User: An arginine juts from a loop of Kojic acid related protein 6, from Aspergillus, beside a hydrophobic pocket edged with glycines. That site is the target of a 65-residue minibinder.

Target: MFSRTIPAAARLFSTTGKPPAGIPVIVCGRTSQIGDVVREELQPEYEVTHLFLSPATAKSEIPALLRQTGSTTSTETDKSPAAIIMGGGYTQTDLQEIRAASQGPDTKPVAWLKVDPAKTPSSIPVGPEYGRAVAKRTKDRLDELVRNGGIDRDEVHFI

Starting binder: MEGLSKAEREKELAKLVRQAEELVDEPTEEDEYKVRVAKELLKNGEVNEYNFYYFFYYFRSLLSL

How do they meet?

Reply: The arginine, target R30, forms a salt bridge with binder D31, while the binder's last residue, L65, occupies the pocket. All structures here, and all verdicts on binding, are computed rather than measured.

User: The first step is V24Y+P27D, in a binder loop. V24 grazes target R30 and T31, and P27 grazes R30. How would engagement change?

Reply: Predicted engagement weakens greatly, and no reliable pose emerges. Either substitution might distort the loop. The starting design remains the current lead.

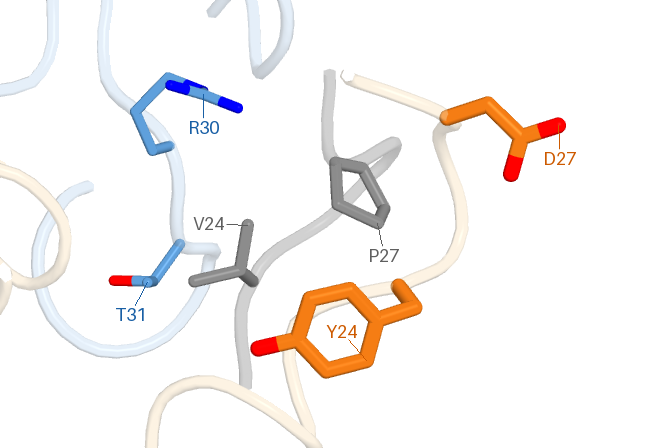
V24Y+P27D overlaid on the earlier pose near target R30 and T31, with old side chains gray, new ones orange and target residues blue. These views use one predicted model apiece and draw its polar contacts as dashes; the text follows the consensus of the predictions, so the two can differ.

User: Does binding survive L23M+S61A? L23, in helix 1, touches target T31. S61, in helix 3, meets target P117 and shares a backbone hydrogen bond with G89.

Reply: Yes, predicted binding improves, making this the current lead. M23 extends to target Q33 and I34, A61 keeps serine's contacts, and binder E26 gains a backbone hydrogen bond to target R30. Either substitution could be responsible.

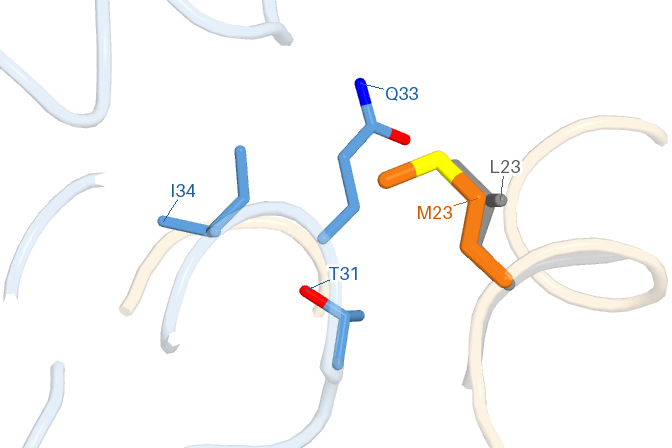
L23M beside target T31, Q33 and I34.

User: Suppose M23L+K34H goes in, replacing that methionine and a helix 2 lysine without lasting target contact. What happens to binding?

Reply: Predicted binding stays about level, so the lead stands. L23 only brushes target R30, T31 and Q33, and H34 finds no steady partner. Methionine's extra reach may therefore matter little.

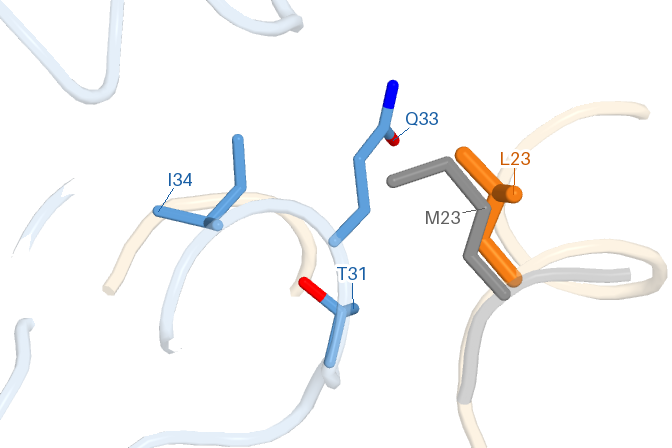
M23L beside target T31, Q33 and I34.

User: How would R60L+L65R change engagement? R60, in helix 3, hydrogen-bonds to the target backbone at P121 and I124. L65 nestles among target V27, V38, G87 and V134.

Reply: Modelled engagement drops sharply, with no trustworthy pose. Losing those bonds and burying a charge are both plausible causes.

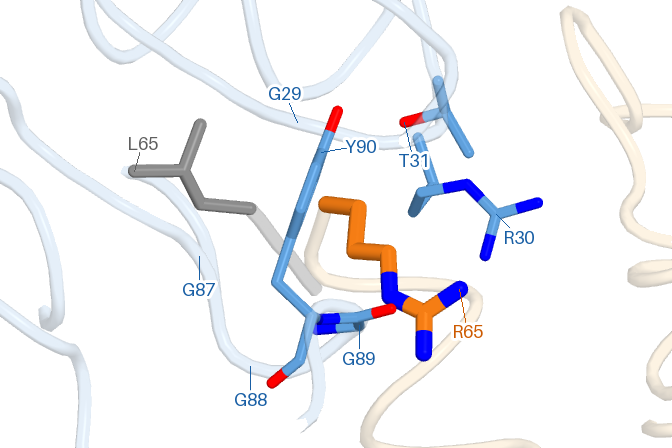
L65R overlaid on the earlier pose, near target R30, G87 and G88.

User: Does binding survive P27Q, at the loop proline that skims target R30?

Reply: Yes, essentially intact in the prediction, though the lead is unchanged. Q27 also skims R30, while binder E26 loses its hydrogen bond to target S54. Proline seems dispensable here.

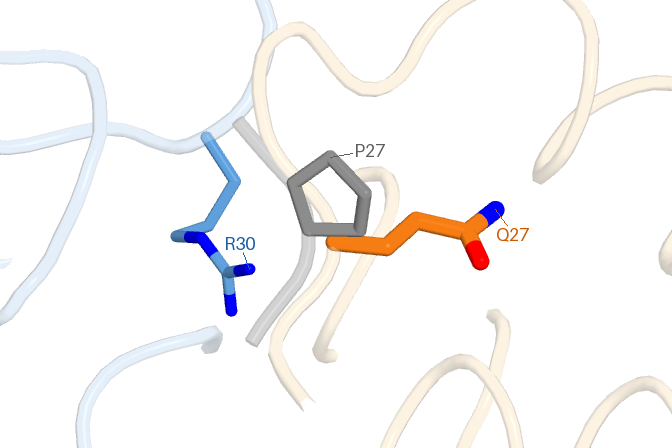
P27Q next to target R30.

User: What happens with M23T+A61L? M23 lies against target T31, Q33 and I34, and A61 against target G89 and P117.

Reply: Predicted binding falls steeply. T23 keeps only T31, and L61 loses the backbone bond to G89, although new hydrogen bonds appear elsewhere. Leucine may crowd the target's glycine loop, but threonine could share the blame.

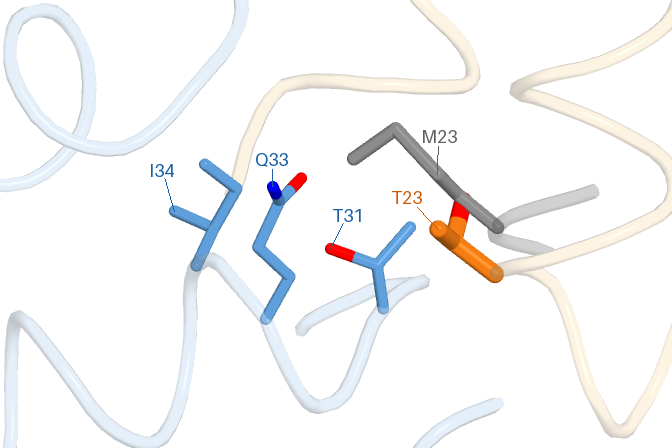
M23T beside target T31, Q33 and I34.

User: How would L65I change engagement in the pocket of target V27, V38, G87 and V134?

Reply: It strengthens computed engagement and joins the current lead. I65 trades target V27 for V115, while binder Q19 and R60 gain hydrogen bonds to target V126 and Y130, respectively. Branching nearer the backbone may seat the tail better.

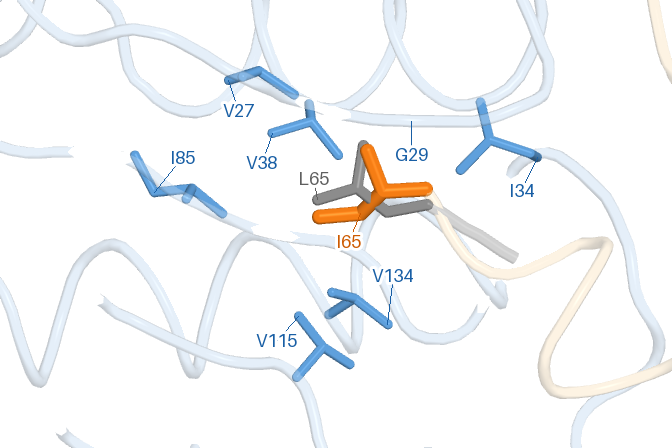
L65I among target V27, V38, V115 and V134.

User: Does binding survive M1P+I65L? M1, at the binder's tip, grazes target S122, and I65 fills that pocket.

Reply: Yes, it is predicted to hold about steady, so the lead keeps M1 and I65. P1 rests against S122, and L65 fills the pocket, making a backbone bond with target R30 as binder D25 loses its own. Proline may offset the reversal, or isoleucine's advantage may be modest.

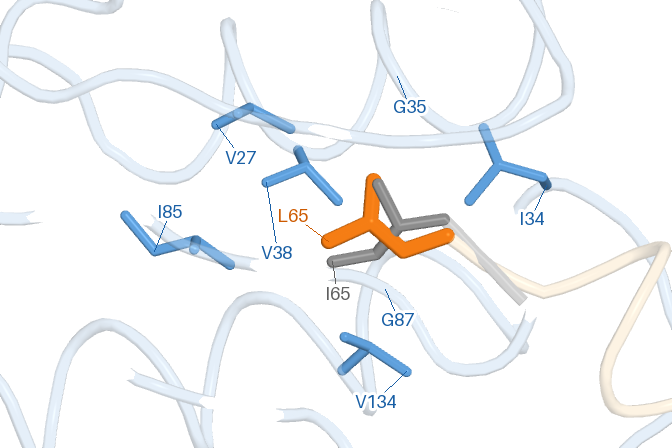
I65L among target V27, I34, V38 and V134.

User: Take F56L+R60H, in helix 3. Both old residues touch target S122, and R60 bonds to target P121, I124 and Y130. What happens to binding?

Reply: A large decrease is predicted. L56 has no steady contact, and H60 merely leans on target V126. Histidine probably cannot match arginine's reach to the backbone carbonyls, though losing phenylalanine may also hurt.

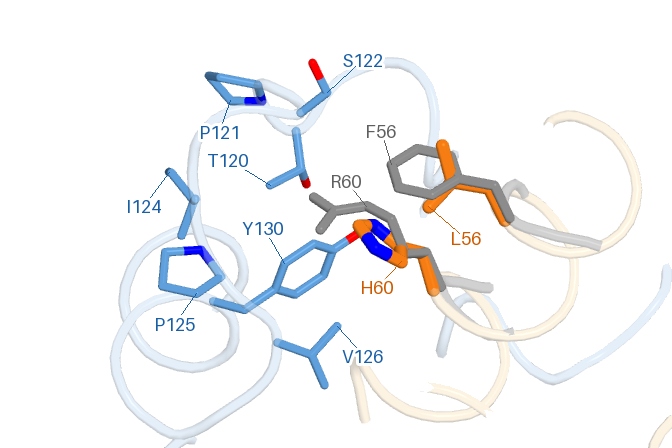
F56L+R60H near target P121, S122, I124 and Y130.

User: How would Q19A+A61D change engagement? Q19, in helix 1, hydrogen-bonds to the backbone of target V126, and A61 adjoins target G89 and P117.

Reply: Expected engagement weakens greatly. A19 loses V126, and although D61 keeps alanine's contacts, binder F56 and R60 let go of target S122 and Y130. The missing glutamine bond or a charge in tight quarters could explain it.

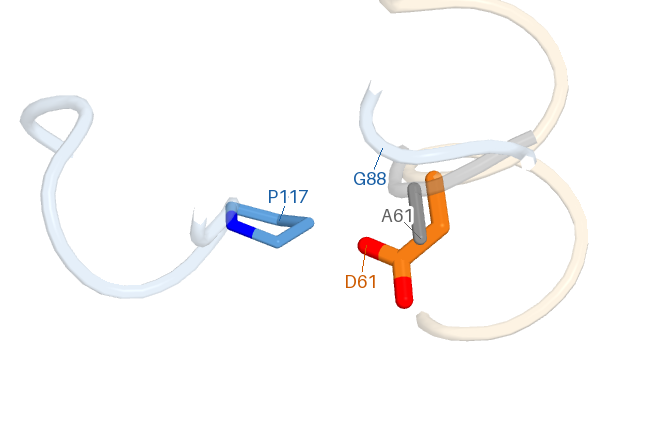
A61D beside target G88 and P117.

User: Does binding survive A61P+I65L, replacing the alanine bonded to target G89 and the pocket isoleucine?

Reply: No, predicted binding weakens severely. L65 still occupies the pocket, but P61, touching target G88 and P117, loses the G89 bond. Proline lacks a backbone amide hydrogen and is the likelier culprit, since leucine is tolerated at 65 in earlier designs.

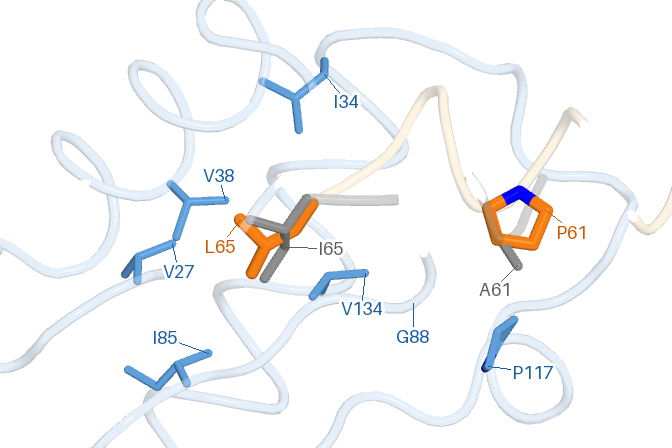
A61P+I65L near target V38, G88, P117 and V134.

User: What happens with M23L+I65Q? M23 touches target T31, Q33, I34 and V126, and I65 touches target V38, G87, V115 and V134.

Reply: Computed binding plunges, leaving no dependable pose. Because L23 is tolerated earlier, suspicion falls on placing polar glutamine among valines.

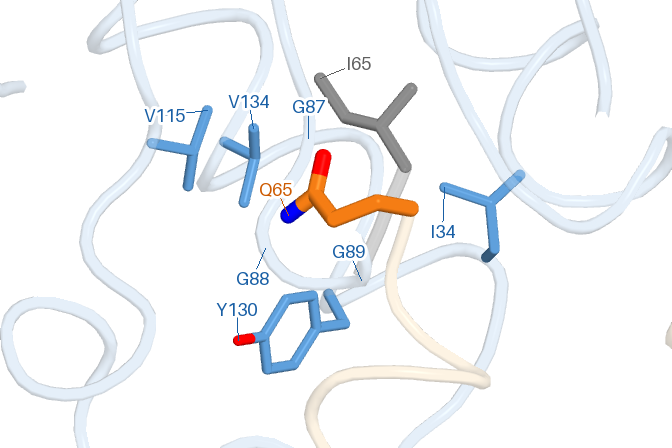
I65Q near target I34, G87, V115 and V134.

User: How would M1P+S64D change engagement? M1 brushes target S122. S64, in the tail, hydrogen-bonds to the backbone of target G88 and touches Y130.

Reply: Predicted engagement strengthens, and both substitutions enter the current lead. P1 and D64 keep the old contacts, while binder I65 adds target V27, G29 and a backbone hydrogen bond to T31. The tail may settle more snugly.

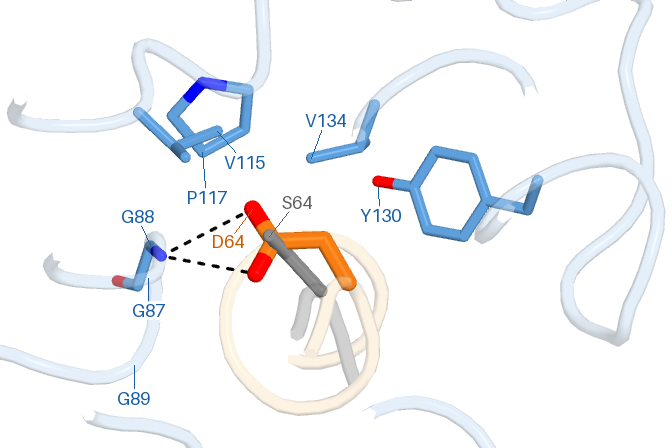
S64D beside target G88 and Y130.

User: Does binding survive D64S alone, removing that aspartate from target G88 and Y130?

Reply: No, it is predicted to weaken, so D64 stays. S64 retains Y130 but lacks the G88 bond, and binder I65 loses its recent gains. This step isolates a benefit from aspartate, perhaps through positioning the tail.

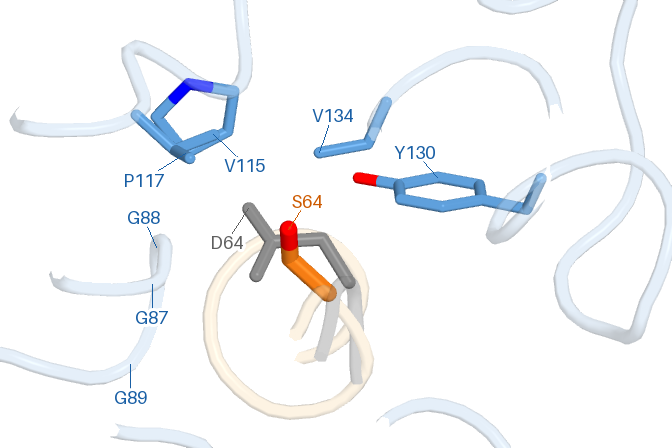
D64S beside target G88 and Y130.

User: Suppose A61Q goes in, where alanine touches target G88 and P117 and bonds with G89. What happens?

Reply: Modelled binding decreases sharply. Q61 keeps G89 and P117, but binder R60 and I65 lose backbone bonds to target Y130 and G35 as the tail's contacts rearrange. A larger side chain probably displaces the helix end, consistent with the leucine, aspartate and proline variants.

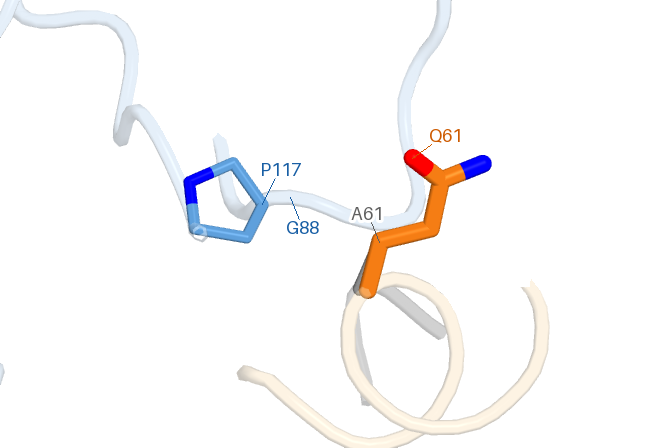
A61Q beside target G88 and P117.

User: How would L16F+D31H change engagement? L16, in helix 1, touches target V126, and D31, in helix 2, pairs with target R30.

Reply: Predicted engagement weakens greatly. F16 and H31 only graze those partners, and the salt bridge disappears. Losing the charge pair is a plausible cause, but phenylalanine's bulk may contribute.

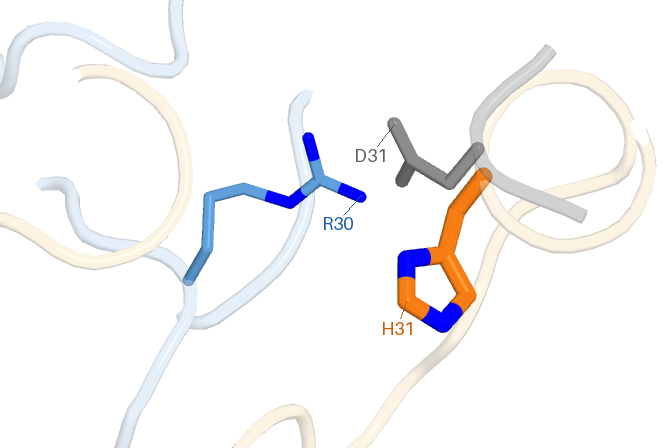
D31H next to target R30.

User: Which design is best overall?

Reply: The one carrying M1P+L23M+S61A+S64D+L65I, which is predicted to bind far better than the start, with a confidently modelled interface.

Its sequence: PEGLSKAEREKELAKLVRQAEEMVDEPTEEDEYKVRVAKELLKNGEVNEYNFYYFFYYFRALLDI

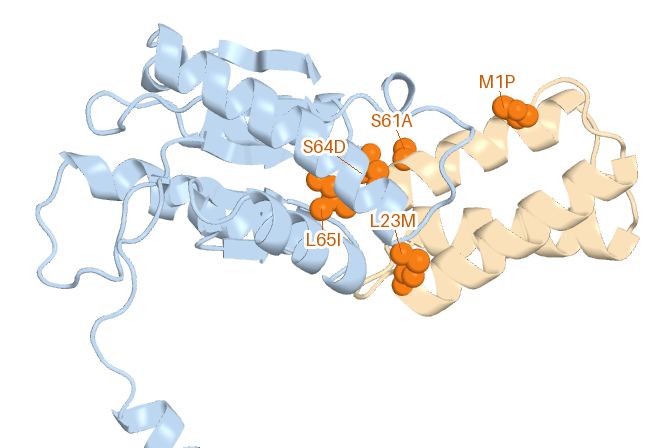
The final complex, with the target pale blue, the binder pale orange and side chains that differ from the start as orange spheres.

User: What does this target want from a binder?

Reply: The predictions favor a branched hydrophobic residue at binder position 65, isoleucine perhaps ahead of leucine, in the target's valine-lined pocket. They favor aspartate over serine at 64, and a very small residue such as alanine at 61, with its backbone free to bond with target G89.

They also favor keeping binder R60 against the target backbone at P121 and I124, and binder D31 opposite target R30. Binder L16, Q19 and M23 surround target V126, and binder F56 covers target S122. Evidence for all of these comes from paired substitutions, so their individual worth is less certain.

Binder position 23 appears to accept leucine, 27 glutamine and 34 histidine. The changes to avoid, by these predictions, are polar or charged residues at 65, bulk or proline at 61, and replacements that give up the hydrogen bonds of R60 or the salt bridge of D31.